Changing a minibinder against large ribosomal subunit protein uL4m

The surface that this binder covers on uL4m, a protein of the mitochondrial ribosome's large subunit, is mostly helical. It combines exposed hydrophobic side chains with polar and charged ones, and is bordered by loops that carry aspartates. The binder, 63 residues long, meets it with its second and third helices and the loop between them.

Target sequence: MSIVLGLTSTLSIKLMQDDLHIVKDLVLPVDDPKYLENLVEERCWGPSVLFVDNTDYMERNISIVTDQIKHYNIMPAYGLNVYSMLKHDTLVITVDALKQIEDKLLLALNRSDNERFTSRFVIDTV

Starting binder sequence: MSAREKAEALRRRMRDELDSGDLSSRTRRRIRRILRVLEMTPPSEEELEEFYELFLEIVEEDQ

All structures and effects on binding here are computed estimates, not measurements. Each trial alters the baseline, meaning the best design so far, and is compared with it. Target residues are identified as such, and all others belong to the binder.

Trial 1. Computed against the baseline, M40A comes out about flat for binding. Met40, in helix 2, rests against target Ser9, whereas alanine only grazes target Leu5 and Ser9. Removing most of the side chain costs so little that this contact probably contributes little. The starting design remains the baseline.

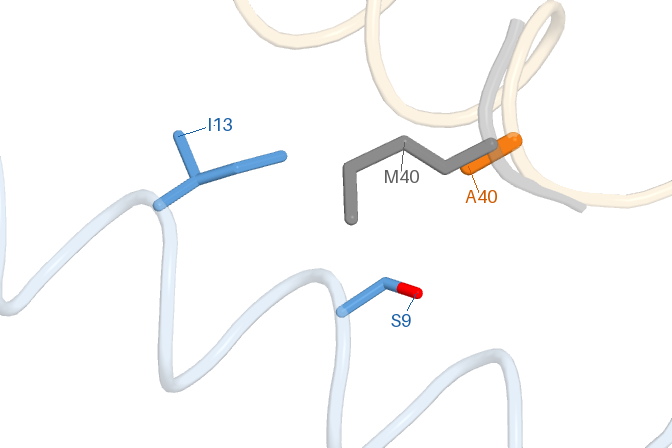
M40A beside target Ser9 and Ile13, with the old side chain in gray, the new one in orange and target residues in blue. Throughout, dashed lines are the polar contacts of just the one model drawn; a bond that most other predictions lack is treated as absent in the text.

Trial 2. Against the baseline, R36K with E50K likely ties on binding. Lys36 in helix 2 lies against target Ile13 as arginine does, and Lys50 in helix 3 keeps glutamate's contact with target Tyr83. Since the pair includes a charge reversal, these contacts may depend more on the side chains' carbon stems than on their tips. Neither change is kept.

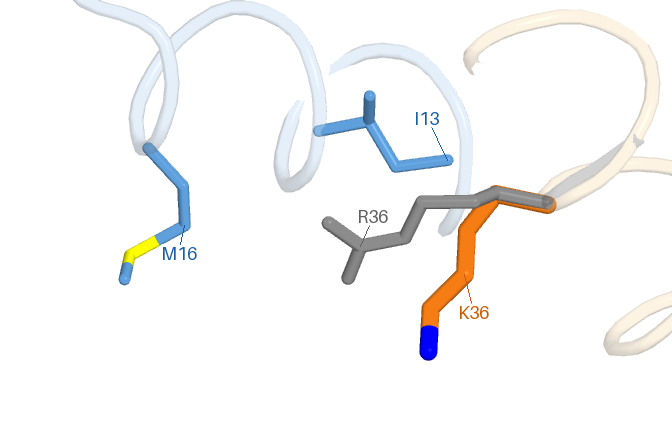
R36K with target Ile13 and Met16.

Trial 3. R29K with R30E yields a binder predicted to grip the target far less firmly. In the baseline's helix 2, Arg29 hydrogen-bonds to the backbone of target Gln17 and forms a salt bridge with target Asp19, while Arg30 bonds to the backbone of target Lys87. The variant cannot be placed reliably, so its contacts are unknown. Glutamate cannot donate arginine's hydrogen bond and may be repelled by target Asp89, but the two changes are not separated here. Both are dropped.

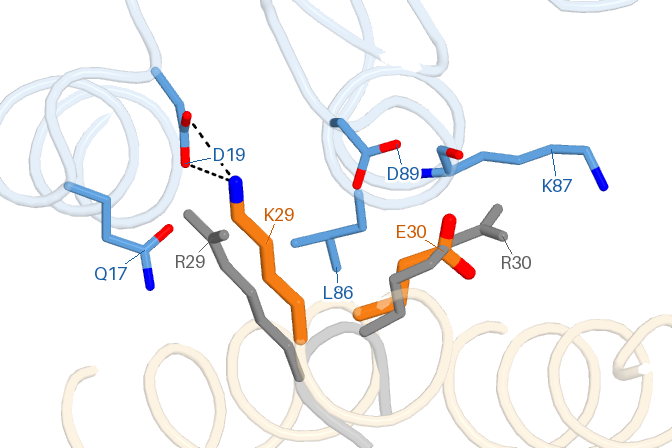
R29K and R30E with target Gln17, Asp19, Leu86, Lys87 and Asp89.

Trial 4. Taken together, E47D and F51S appear to strongly disfavor predicted binding. Both lie in helix 3. Asp47 touches target Met1 and bonds to its backbone, where Glu47 has no consistent partner. Ser51, however, loses phenylalanine's packing against target Val82 and Leu86. Uncovering this hydrophobic patch is the likelier cause, though neither change is tested alone. The baseline stands.

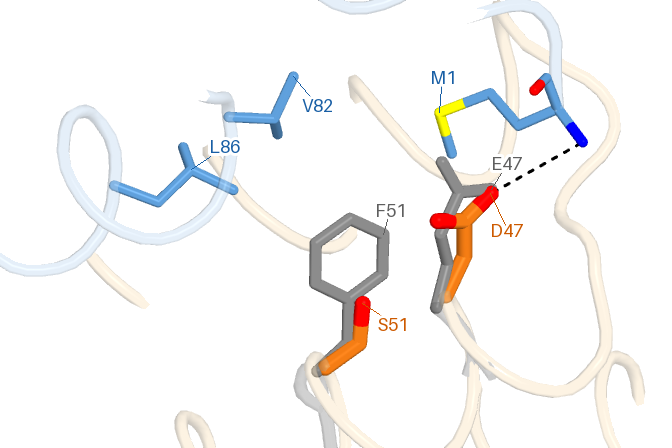
E47D and F51S with target Met1, Val82 and Leu86.

Trial 5. Consider R11K with T41N, a pair that improves predicted binding. Position 11, in helix 1, makes no lasting target contact either way. In the loop, Thr41 sits against target Leu5 and Gly6, while Asn41 meets target Met1 and Leu5 and hydrogen-bonds to target Ser9. Arg33 also gains contact with target Ile13, and Ile34 with target Leu86, though Arg33 loses its bond to the backbone of target Asp89. The new amide is a plausible explanation, but it is not isolated. Both changes enter the baseline.

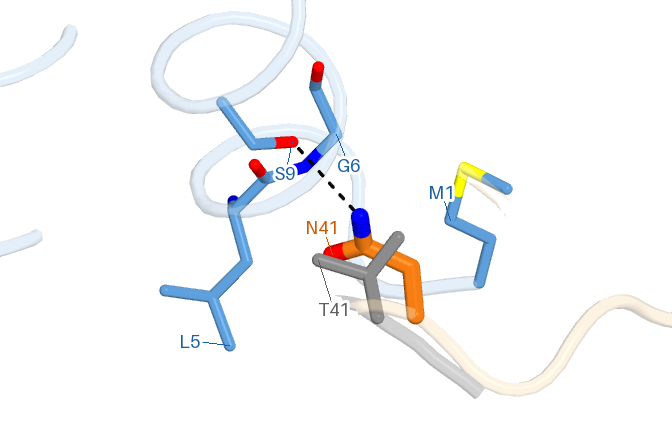
T41N with target Met1, Leu5, Gly6 and Ser9.

Trial 6. Our model suggests that V37N greatly hinders recognition of the target. Val37, in helix 2, nestles among target Met1, Thr10 and Leu86. Asparagine still touches that leucine and hydrogen-bonds to the threonine, but Arg29, Arg33 and Asn41 each lose a contact. The new bond probably cannot repay the cost of stripping water from an amide in a largely nonpolar site. Val37 stays.

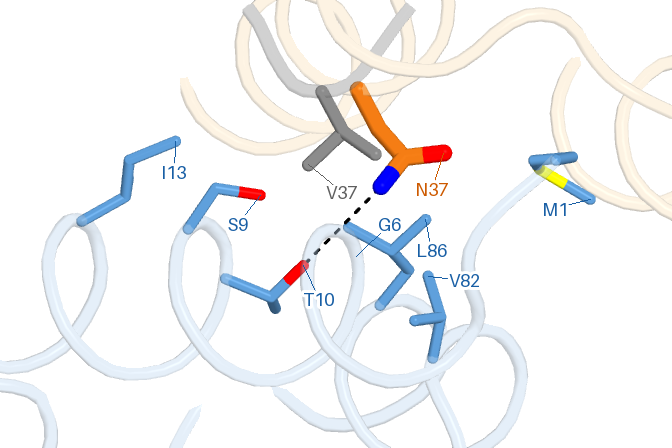
V37N among target residues including Met1, Thr10 and Leu86.

Trial 7. Computed against the baseline, R26V is roughly neutral for binding. Arg26, in helix 2, leans on target Pro47 and pairs with target Asp89, which valine hardly reaches. Arg30 and Arg33 now form salt bridges to that aspartate, amid other shifts in their contacts, so neighboring charges may be covering for the missing one. The change is not adopted.

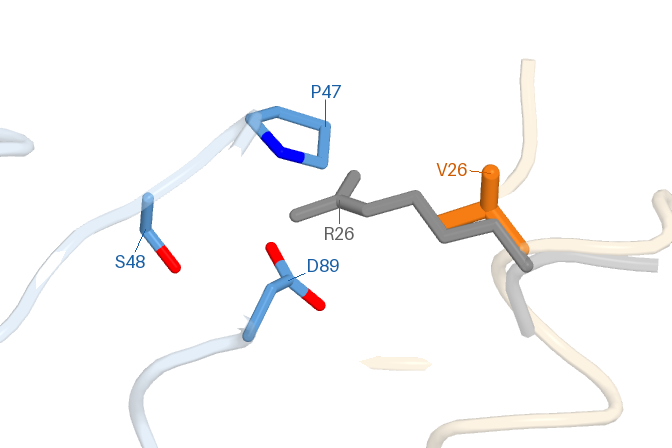
R26V with target Pro47, Ser48 and Asp89.

Trial 8. Against the baseline, N41F likely loses heavily on predicted binding. Phenylalanine lies against target Leu5 and Gly6 but cannot make asparagine's hydrogen bond to target Ser9. Target Met1 also loses its packing with positions 37 and 41 and its backbone hydrogen bonds with Pro42 and Glu47. The bulky ring seems to disturb the whole arrangement around the start of the target chain. Asn41 stays.

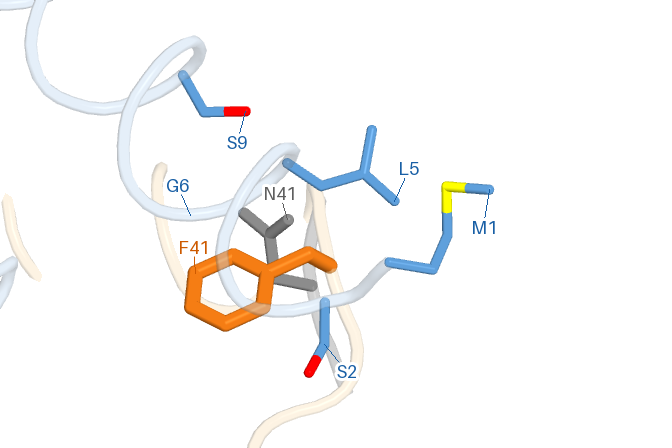
N41F with target Met1, Ser2, Leu5, Gly6 and Ser9.

Trial 9. N41H yields a binder expected to hold the target much less firmly. Histidine bonds to the backbone of target Ser2 and touches target Ser2 and Gly6, in place of asparagine's contacts with target Met1, Leu5 and Ser9. Ile34 and Val37 also lose packing. Polarity alone is apparently not enough, and the reach and shape of the side chain probably matter too. The baseline is unchanged.

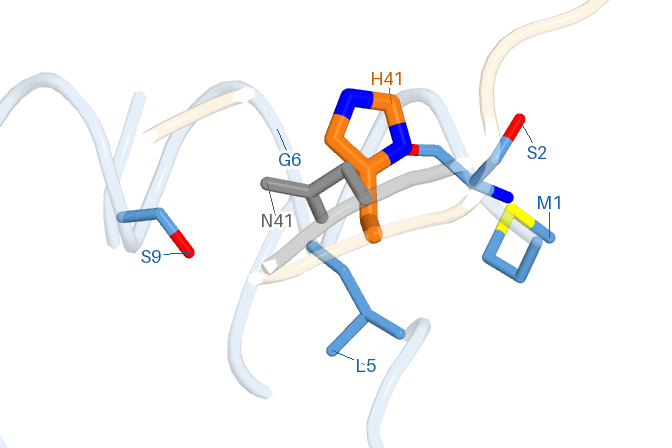
N41H with target Met1, Ser2, Leu5, Gly6 and Ser9.

Trial 10. Taken on its own, P42D appears to favor binding in the model. Both proline and aspartate at this loop position make a backbone-to-backbone hydrogen bond with target Met1, and Val37 actually loses contact with that residue, so the contacts do not explain the gain. Perhaps the loop settles more easily without proline's ring, or the negative charge suits the target's nearby amino terminus. Asp42 joins the baseline.

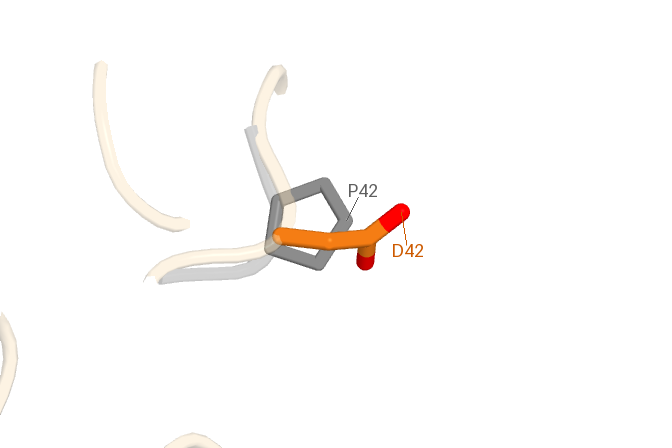
P42D, with no target residue close enough to be drawn.

Trial 11. Consider S25A, which tends to leave predicted binding alone. Neither serine nor alanine at this helix 2 position engages the target consistently, so the hydroxyl presumably has little to offer the interface. Arg33 loses contact with target Leu86 at no evident cost. Ser25 is retained.

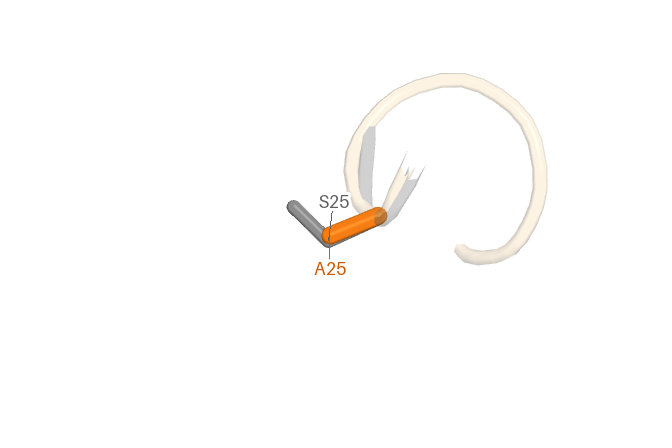
S25A, with no target residue near enough to show.

Trial 12. Our model suggests that R30K severely hinders recognition of the target. Lysine keeps both the positive charge and the hydrogen bond to the backbone of target Lys87. The losses lie elsewhere in helix 2, where Arg29 gives up its bond to the backbone of target Gln17 and Ile34 leaves target Leu86. Arginine's longer reach and broad guanidinium group may hold the helix in a position that lysine cannot. Arg30 stays.

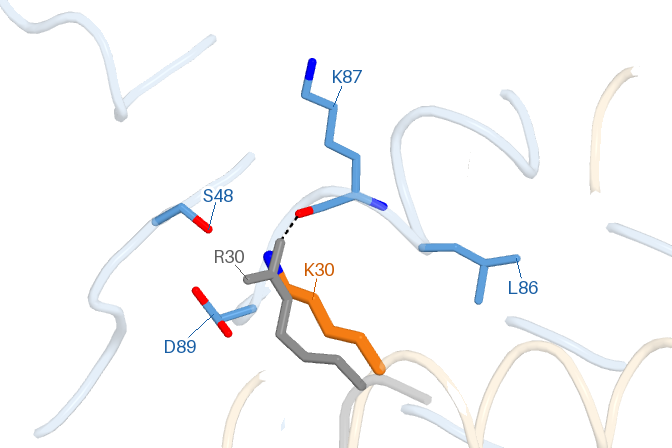
R30K with target Ser48, Leu86, Lys87 and Asp89.

Trial 13. Computed against the baseline, E47V is strongly negative for binding. Glu47 reaches from helix 3 to touch target Met1 and hydrogen-bond to its backbone. Valine, short and nonpolar, makes no stable contact, and the backbone bond between Asp42 and target Met1 disappears too. This suggests that the two bonds support each other. Glu47 is kept.

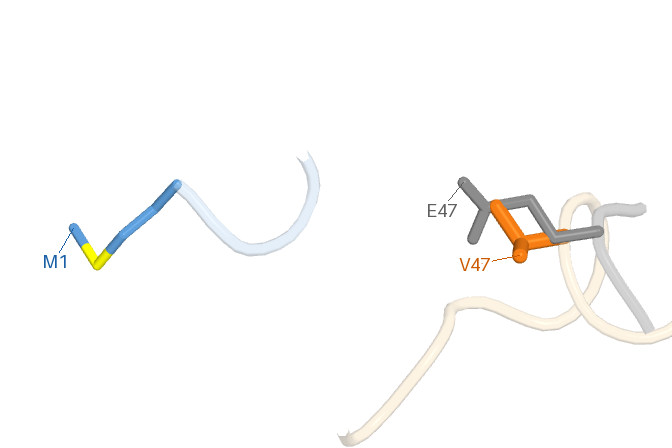
E47V with target Met1.

Trial 14. Against the baseline, N41R is predicted to lose on binding by a wide margin. Asn41 here hydrogen-bonds to target Ser9 and the backbone of target Gly6. Arginine rests on target Leu5 and Gly6 but makes neither bond and misses target Met1, while Arg29, Ile34 and Asp42 lose contacts as well. It is probably too long to place its donors where the compact amide sits. The change is discarded.

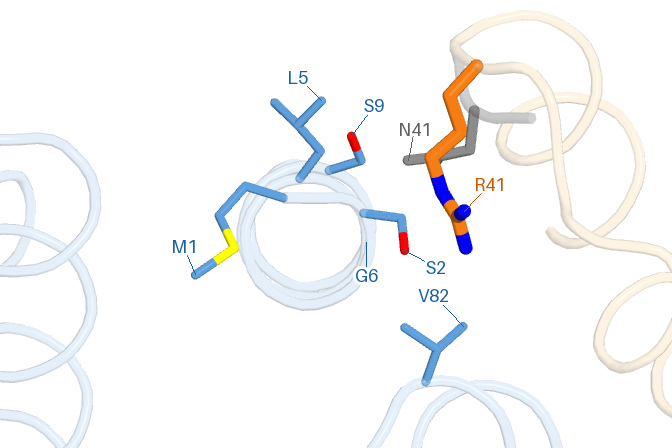
N41R among target residues including Met1, Leu5, Gly6 and Ser9.

Trial 15. R26F with S44V yields a binder modelled to grip the target far less firmly. In the baseline, Arg26 contacts target Pro47 and Asp89, and Ser44 in the loop just brushes target Met1. No dependable arrangement of the new complex emerges, so contacts cannot explain the result. Valine is tolerated at position 26 in trial 7, which argues against lost charge alone. Either the aromatic ring or a branched residue in the loop could be responsible, and neither is kept.

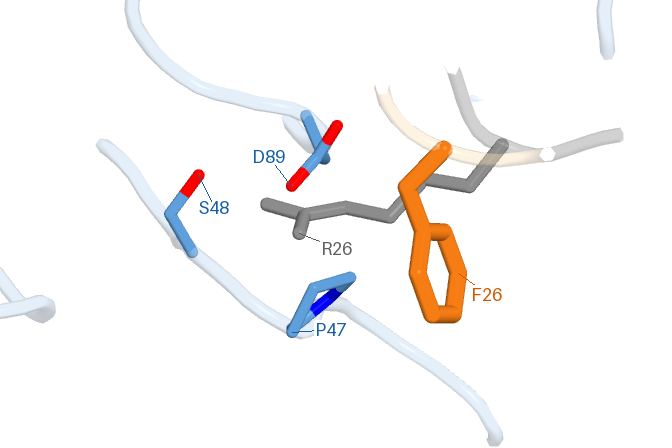
R26F with target Pro47, Ser48 and Asp89.

Trial 16. Taken together, N41M and D42E appear to sharply disfavor computed binding. Met41 touches only target Gly6 and lacks asparagine's hydrogen bonds. Glu42 skims target Ser2 instead of bonding to the backbone of target Met1, and several helix 2 contacts shift. Losing the amide would fit the other results at position 41, although Glu42 may share the blame. The baseline stands.

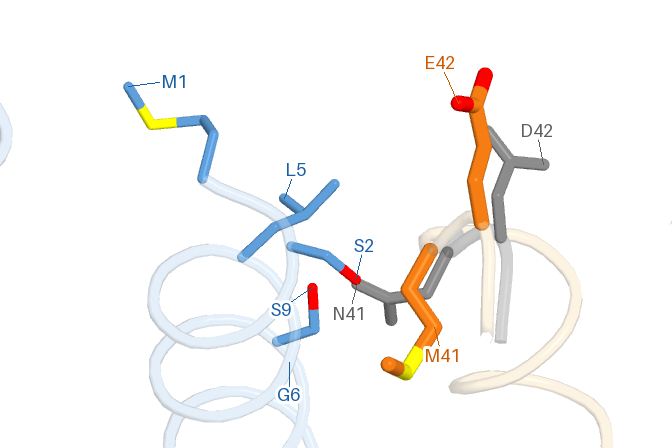
N41M and D42E with target Met1, Ser2, Leu5, Gly6 and Ser9.

Trial 17. Consider R33Q, which tends to improve binding in the model. Arg33, in helix 2, forms a salt bridge with target Asp19 and a hydrogen bond with target Gln17, but brings its positive charge close to target Lys14. Glutamine gives up target Gln17 and Leu86, still packs against target Ile13 and Lys14, and hydrogen-bonds to both target Lys14 and Asp19. A neutral amide can accept from one and donate to the other, plausibly replacing repulsion with attraction. Gln33 enters the baseline.

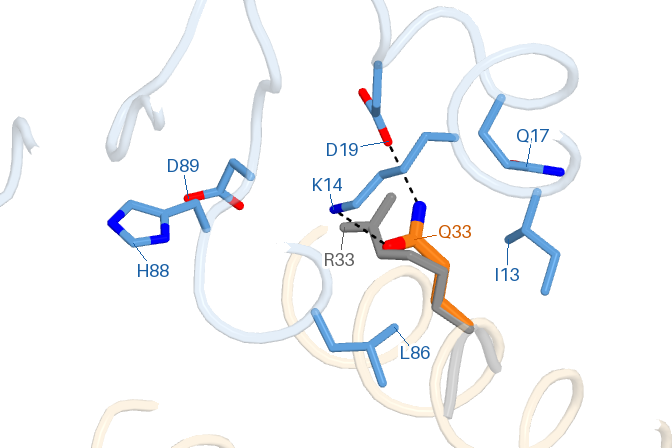
R33Q among target residues including Ile13, Lys14, Gln17 and Asp19.

Trial 18. Our model suggests that R26V with R29K hinders recognition of the target. Lys29 reproduces arginine's contacts with target Gln17 and Asp19, while Val26 touches target Pro47 but loses the salt bridge to target Asp89. Unlike in trial 7, position 33 has no charge with which to compensate, which may make Arg26 more valuable. Lysine could also be a poorer fit at position 29. Neither change is kept.

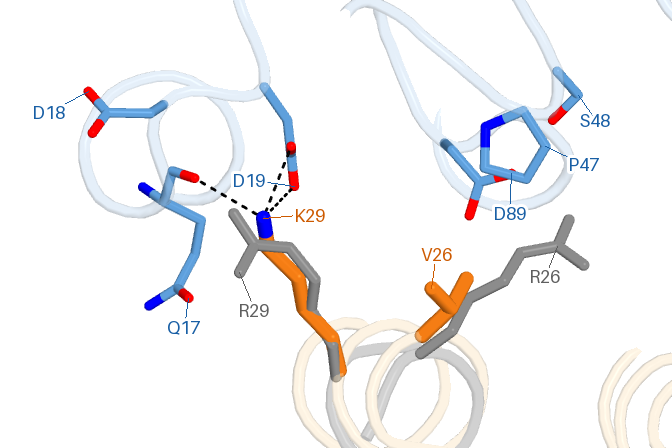
R26V and R29K with target Gln17, Asp18, Asp19, Pro47, Ser48 and Asp89.

The best design overall comes from trial 17 and carries R11K, R33Q, T41N and P42D. It is predicted to bind far better than the starting design, and its interface is modelled with confidence.

Final binder sequence: MSAREKAEALKRRMRDELDSGDLSSRTRRRIRQILRVLEMNDPSEEELEEFYELFLEIVEEDQ

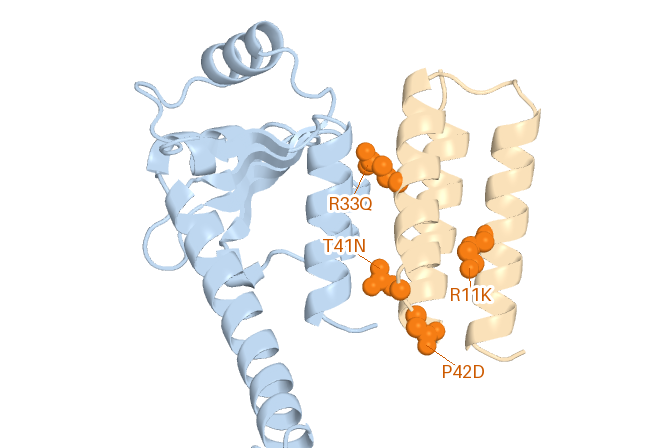
The whole final complex, with the target in pale blue, the binder in pale orange and the side chains that differ from the start as orange spheres.

The predictions favor a binder with a hydrophobic center and precisely placed polar groups on either side. Ile34, Val37, Phe51 and Leu54 gather around target Leu86, and polar replacements look best avoided at position 37 and probably at 51. At the start of the target chain, the preferred set is a compact asparagine at 41, aspartate rather than proline at 42, and a glutamate at 47 that reaches target Met1. Every design with a larger residue at 41 fares much worse.

On the charged side, the predictions favor arginine at 30, where even lysine falls well short, and neutral glutamine rather than arginine at 33, between target Lys14 and Asp19. Arginines at 26 and 29, facing target Asp89 and Asp19, are the safer choice, though their separate contributions are unresolved. Positions 25, 36, 40 and 50 tolerate the changes tried and appear to offer the most freedom.